# Designing a minibinder against bacterial ribosomal protein bL27

The target is the bacterial large ribosomal subunit protein bL27.

Target sequence: MAHKKAGGASAQQKGNVAGKRLGIKVSGGSVVKPGQIIARQRGKTFLPGNNVGMGKDFTIYSLVNGIVAFVYATRRKKKINVVLSKQSQAA

Starting binder: SEEEEEEEAILVIKRMLEQGFTAKEIIQEIKSLYGRISLKMTIKLVLMSSDNPQEVLDYVKELMAQ

Co-folded model of the target and the binder:
């Protein structure tokens, strides 16, 4: 019986999970709801600002109903704020 | 860049106007959000975006009168 290790494991690929893409999902000035994803990122490209949370996978999401604003935290670092929406809606 | 920040600010201003924010509220919020945009530029951007520029001018008069 052959006990030599074959190289067959090299035929396995590290498969990508279907279709998930990094990047900004919602532009500045857009209206968002609590829990809505604003950006998916691999690291801290954007920091969470006012009314914004960040998950363990660095996903940026809104905590409130509001308006997305991309602002500079520093000269090189941006953060994402959400401006709380007014309750009085007009067309 | 400053130009990029101004373009972003315009998008936020227009949405805030649509939601019924007053000129005072918008100018204060934009100044708070965008540290590189002067008060003078903020007023200009709101004037450019507003359907009712007289409201913006009235607030400016109020600021100057204290």
């Amino acid at each position: 019986m052959a006990h030599k290790k074959a190289g067959g494991a090299s035929a396995q690929q590290k498969g990508n999970v279907a279709g998930k893409r990094l990047g900004i999902k919602v532009s500045g000035g857009s209206v968002v709801k609590p829990g809505q994803i604003i950006a998916r990122q691999r690291g801290k490209t954007f920091l969470p600002g006012n009314n914004v949370g960040m998950g363990k996978d660095f996903t940026i999401y809104s905590l409130v109903n509001g308006i997305v604003a991309f602002v500079y935290a520093t000269r090189r670092k941006k953060k994402i704020n959400v401006v709380l929406s007014k309750q009085s809606q007009a067309a | 860049s400053e130009e990029e920040e101004e373009e972003e600010a315009i998008l936020v201003i227009k949405r805030m106007l649509e939601q019924g924010f007053t000129a005072k509220e918008i100018i204060q919020e934009i100044k708070s959000l965008y540290g590189r945009i002067s008060l003078k530029m903020t007023i200009k951007l709101v004037l450019m975006s507003s359907d009712n520029p007289q409201e913006v001018l009235d607030y400016v008069k109020e600021l100057m009168a204290q």

All structures and binding outcomes here are computed predictions, and none comes from an experiment.

## Round 1: Q19W and Y34V

The starting binder is the first template. Its Q19, in helix 1, rests against target I67 and hydrogen-bonds to S85 and the K86 backbone, while loop residue Y34 touches target V71. With both replaced, computed binding goes down sharply and no reliable complex emerges. Tryptophan may be unable to reproduce glutamine's hydrogen bonds, though shrinking Y34 could also matter.

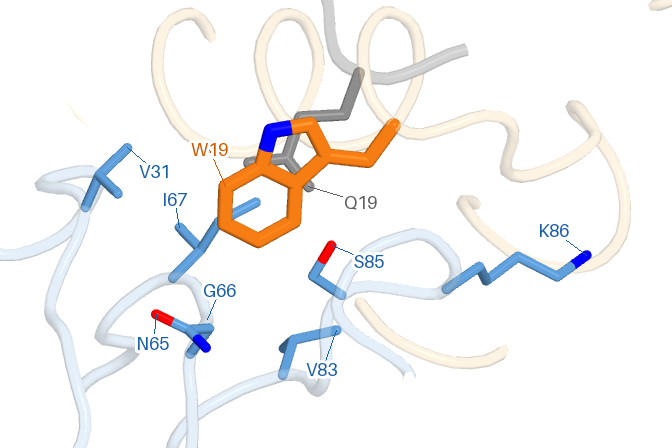
Q19W near target I67, S85 and K86, with the old side chain gray, the new one orange and target residues blue. Here and below, any dashes link polar atoms that lie close in one sampled model; the text follows the consensus of the predictions, so the two can differ.

## Round 2: S1M, M16W and G20D

Binder S1 makes a backbone hydrogen bond to target Y72, M16 in helix 1 touches target V83, and loop residue G20 grazes target K86. The trio is predicted to be very harmful. The binder's placement becomes uncertain, so crowding by the tryptophan is only a guess.

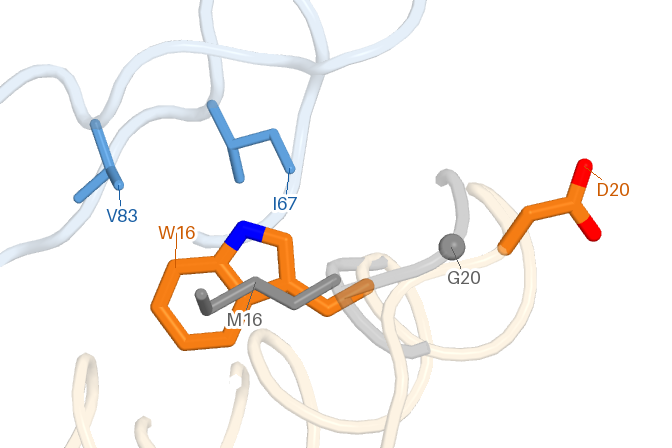
M16W and G20D with target I67 and V83.

## Round 3: E25D and E29W

In binder helix 2, E25 forms a salt bridge with target K86, and E29 lies against target V83. Computed binding goes down steeply, leaving no dependable model of the complex. Aspartate may be too short for the bridge, or tryptophan too large beside V83.

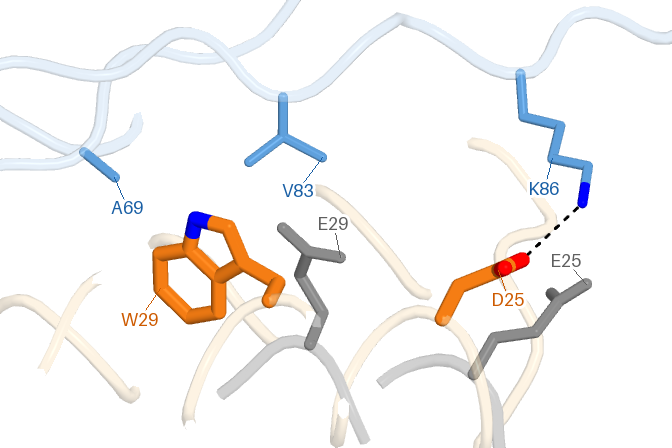
E29W and E25D with target A69, V83 and K86.

## Round 4: E8M, R15A and G35P

In binder helix 1, E8 skims target G28 and F70, while R15 touches target V31 and I67 and hydrogen-bonds to the G29 backbone. The binder's loop residue G35 has no lasting contact. Computed binding goes up, and this design becomes the template.

M8 now sits against target F70 and Y72, A15 fits against target G29 and I67, and P35 stays off the interface. Binder Y34 also gains contact with target F70 and a hydrogen bond to its backbone. Methionine plausibly suits these aromatic rings better than a charged glutamate, but the credit cannot be divided.

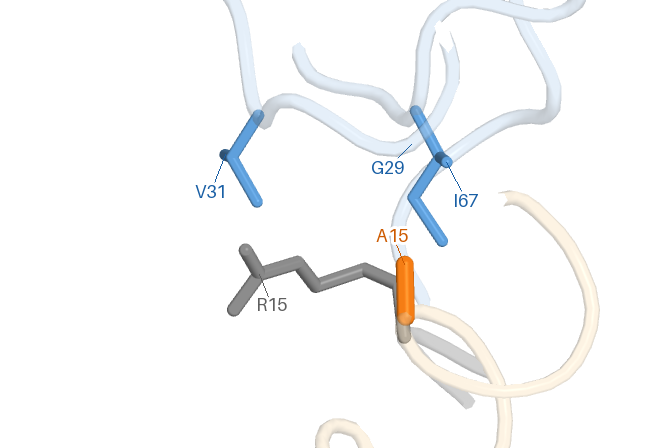
R15A with target G29, V31 and I67.

## Round 5: E4D and L33I

Binder loop residue E4 hydrogen-bonds to target Y72 and pairs with K78. L33, in helix 2, touches target A69, V71 and N81. The substitutions are predicted to be harmless but bring no gain, so the template stays. D4 loses both polar links and I33 keeps only A69 and V71, suggesting that the E4 links are dispensable.

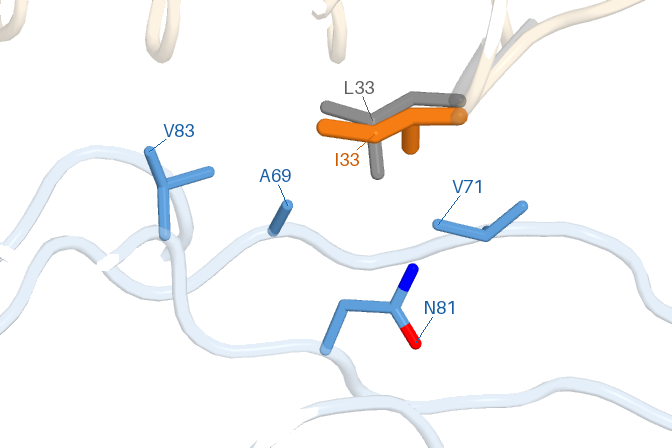
L33I with target A69, V71 and N81.

## Round 6: E4H, E25Q and L33V

Binder E4 and E25 form salt bridges with target K78 and K86 respectively, and L33 covers target A69, V71 and N81. Computed binding goes down. H4 leans on target Y72, Q25 only brushes K86, and V33 retains just N81. Since round 5 tolerated losing the K78 bridge, the lost K86 bridge or reduced nonpolar contact seems the likelier cause.

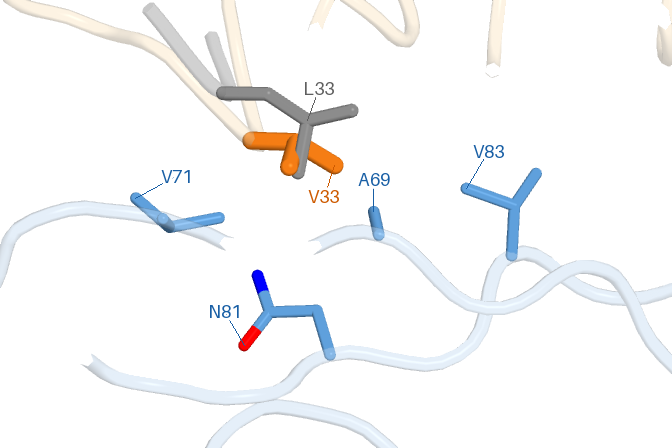
L33V with target A69, V71 and N81.

## Round 7: Q19D, F21G and R36W

Binder Q19 hydrogen-bonds to target S85 and K86. In the binder's loops, F21 lies against target K86 and R36 grazes target Y72. The combination is predicted to be very harmful and yields no trustworthy complex. Shortening Q19 while removing the F21 ring probably strips support from the same target loop.

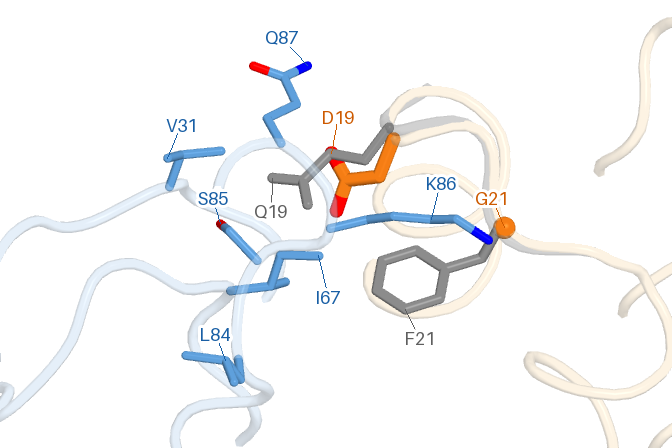
Q19D and F21G, laid onto the earlier design's pose, with target I67, S85 and K86.

## Round 8: A15F and E29D

Binder A15 sits against target G29 and I67, and E29 against target V83. Computed binding goes down a long way, with no clear docking position. Phenylalanine's rigid ring may not fit where alanine or flexible arginine can, although the shorter D29 could contribute.

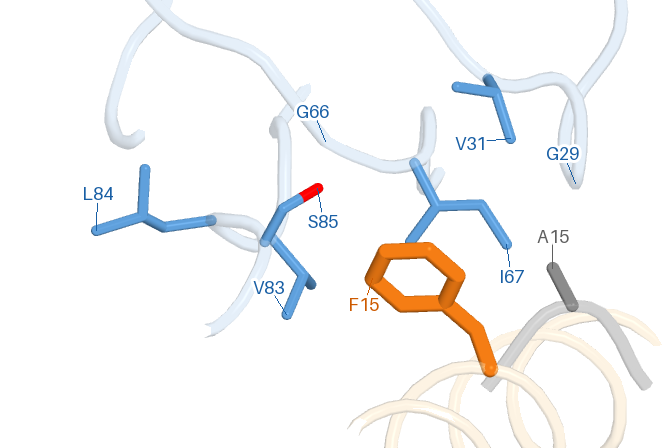
A15F with target G29, V31 and I67.

## Round 9: E5K, E29L and R36H

Binder E5, in helix 1, rests on target Y72, which R36 also brushes, while E29 touches target V83. These substitutions are predicted to be harmful. K5 keeps the Y72 contact, H36 has no stable partner, and L29 hardly reaches V83. Looser packing may be responsible, since a more hydrophobic side chain does not guarantee a closer fit.

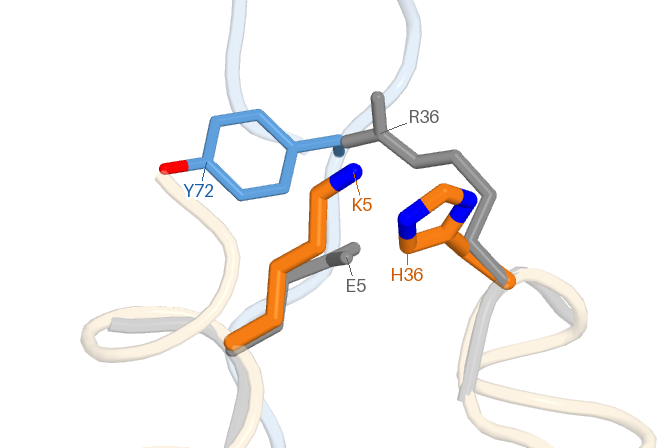
E5K and R36H with target Y72.

## Round 10: M16L, Q19W and F21M

In the template, M16 lightly touches target I67 and V83, Q19 hydrogen-bonds to target S85 and K86, and F21 leans on K86. Computed binding goes down sharply.

L16 contacts target I67, and W19 spreads over target G66, I67 and S85 without hydrogen bonds. M21 loses its contact, and the salt bridge from binder E25 disappears. The new nonpolar contacts apparently cannot make up for releasing K86.

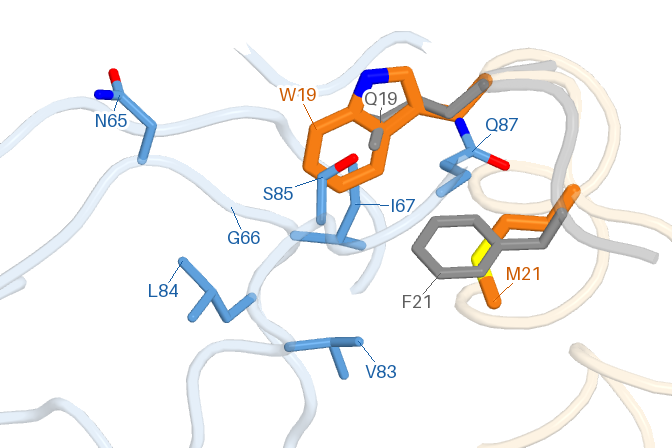
Q19W and F21M with target G66, I67 and S85.

## Round 11: E4Q, A15S and F21Y

Binder E4 engages target Y72 and K78, A15 touches target G29 and I67, and F21 touches target K86. The set is predicted to be harmful.

Q4 keeps the Y72 hydrogen bond but loses the salt bridge, while S15 and Y21 add hydrogen bonds to the target backbone at G29 and L84 respectively. These contacts do not readily explain the decline. Perhaps the new bonds fail to repay the cost of pulling hydroxyl groups out of water.

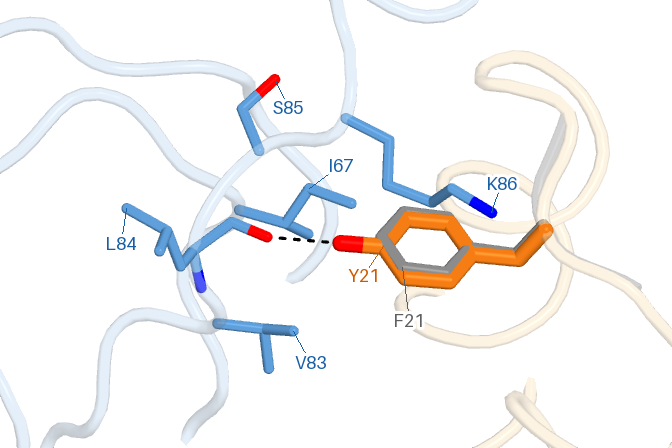
F21Y with target L84, S85 and K86.

## Round 12: E5S and I26T

Binder E5 lies against target Y72, while I26, in helix 2, has no regular contact with the target. Computed binding goes up, and both substitutions enter the template.

Neither new residue holds a target contact. Binder M16 settles onto target I67, and E4 loses its links to target Y72 and K78. A subtle shift of the helices might be responsible, but the contacts give no clear answer.

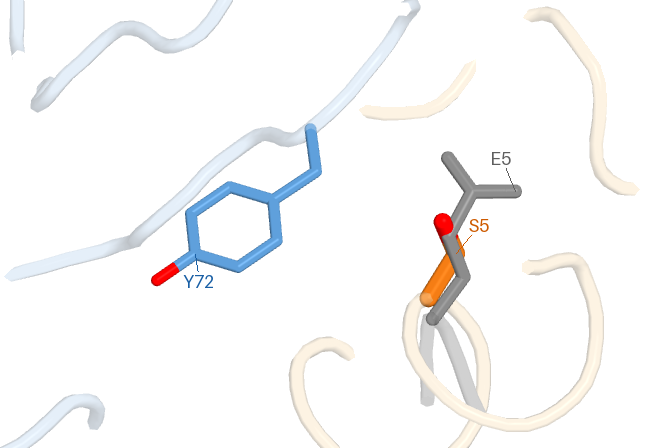
E5S with target Y72.

## Round 13: E4K, L11K and E29T

Binder E4 now only grazes target Y72, L11 in helix 1 touches target G28, and E29 touches target V83. The three substitutions are predicted to be helpful and are carried forward.

K4 has no fixed partner, K11 and T29 preserve their predecessors' contacts, and binder E3 gains a backbone hydrogen bond to target Y72. That bond may help, as may easing charge repulsion in the binder's glutamate-rich N-terminus.

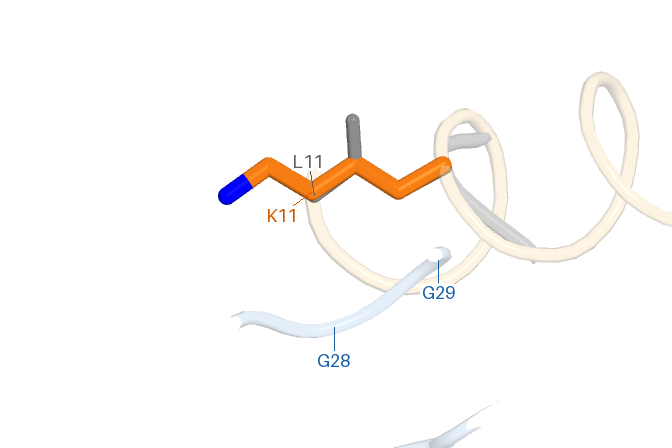
L11K with target G28 and G29.

## Round 14: K4E, A15R and Q19L

In the new template, K4 is off the interface, A15 meets target G29 and I67, and Q19 hydrogen-bonds to target S85 and K86. Computed binding goes down steeply.

E4 recovers its links to target Y72 and K78, and R15 its bond to the target G29 backbone. However, L19 touches only I67, and binder M16 leaves target V83. The losses around position 19 seem to outweigh the restored contacts.

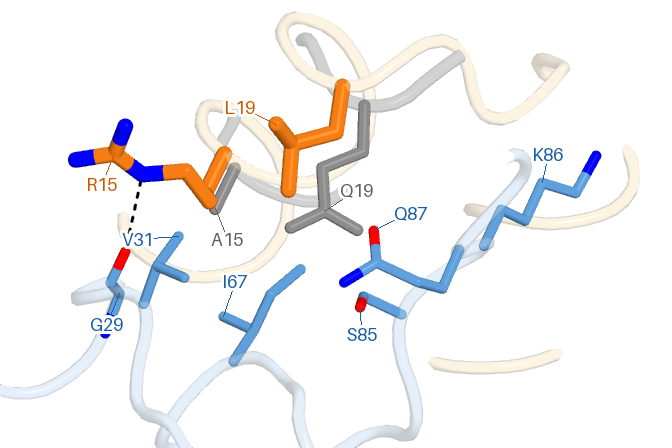
Q19L and A15R with target G29, I67, S85 and K86.

## Round 15: K4E, K11L and Q19L

Binder K4 lacks a partner, K11 touches target G28, and Q19 holds target I67, S85 and K86. Replacing them is predicted to be very harmful. E4 hydrogen-bonds to target Y72, L11 keeps G28, and L19 retains only I67. Because A15 stays this time, suspicion shifts toward the lost glutamine bonds.

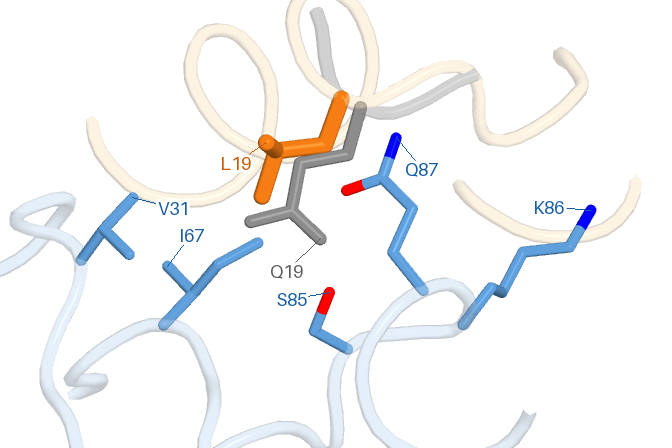
Q19L with target I67, S85 and K86.

## Round 16: S5I, K11H and Q19F

Binder S5 brushes target Y72, K11 meets target G28, and Q19 bonds to target S85 and K86. Computed binding goes down markedly. I5 and H11 make only glancing contacts, and binder E3 loses its bond to Y72. F19 covers target V31, I67 and S85, but its ring has no polar groups to replace the amide, a likely part of the cost.

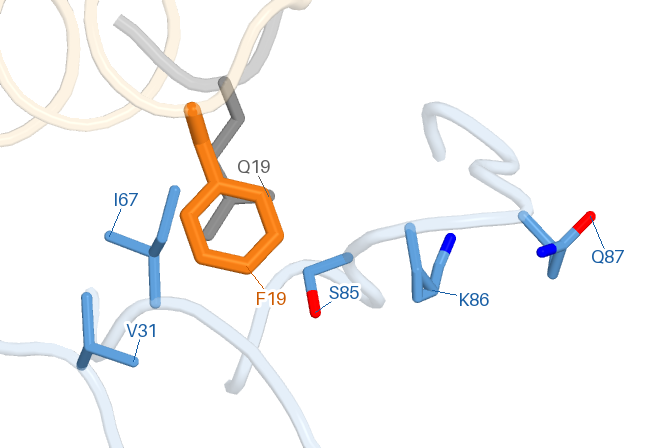
Q19F with target V31, I67 and S85.

## Round 17: K11L and Q19L

Binder K11, beside target G28, and Q19, bonded to target S85 and K86, both become leucine while K4 stays. The pair is predicted to be very harmful. L11 keeps its contact, L19 touches only target I67, and binder E3 again loses its bond to target Y72. Since earlier templates carried L11, Q19L is the likelier main cause, although it is never tested alone.

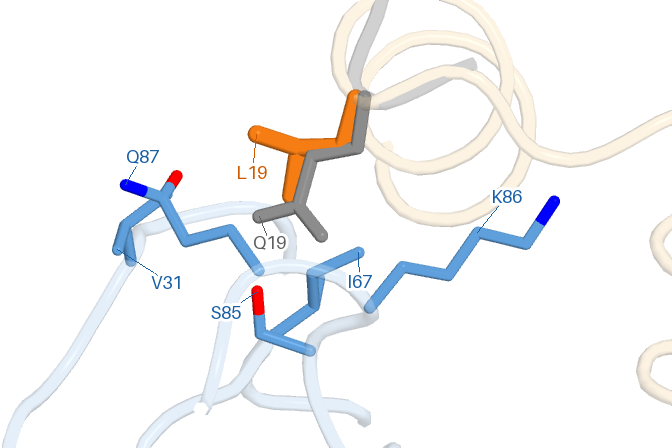
Q19L with target V31, I67, S85 and K86.

## What this target wants from a binder

The best design comes from round 13, with computed binding far above that of the start. It carries E4K, E5S, E8M, L11K, R15A, I26T, E29T and G35P.

Final binder: SEEKSEEMAIKVIKAMLEQGFTAKETIQTIKSLYPRISLKMTIKLVLMSSDNPQEVLDYVKELMAQ

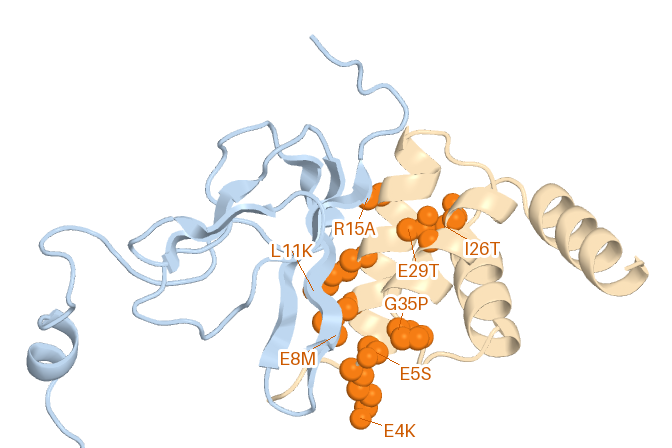
The final complex, with the target pale blue, the binder pale orange and side chains that differ from the start as orange spheres.

The predictions favor mostly nonpolar side chains of modest size against the target's strands: binder M8 on target F70 and Y72, V12 on A69, A15 on G29 and I67, M16 on I67 and V83, and L33 on V71 and N81. Binder T29 also meets target V83, and Y34 combines contact with target F70 and V71 with a hydrogen bond to the F70 backbone.

At the target's S85 and K86 loop, the predictions favor a binder with glutamine at 19 for hydrogen bonds, phenylalanine at 21 for packing and glutamate at 25 for the salt bridge. Every variant that replaces Q19 has much lower computed binding, although each carries other substitutions too.

They also argue against large aromatic residues at binder positions 15, 16 and 29, with the same caveat. Side-chain hydrogen bonds from positions 4 and 15 appear optional, and a salt bridge to target K78 looks like a poor trade for the contacts at S85 and K86.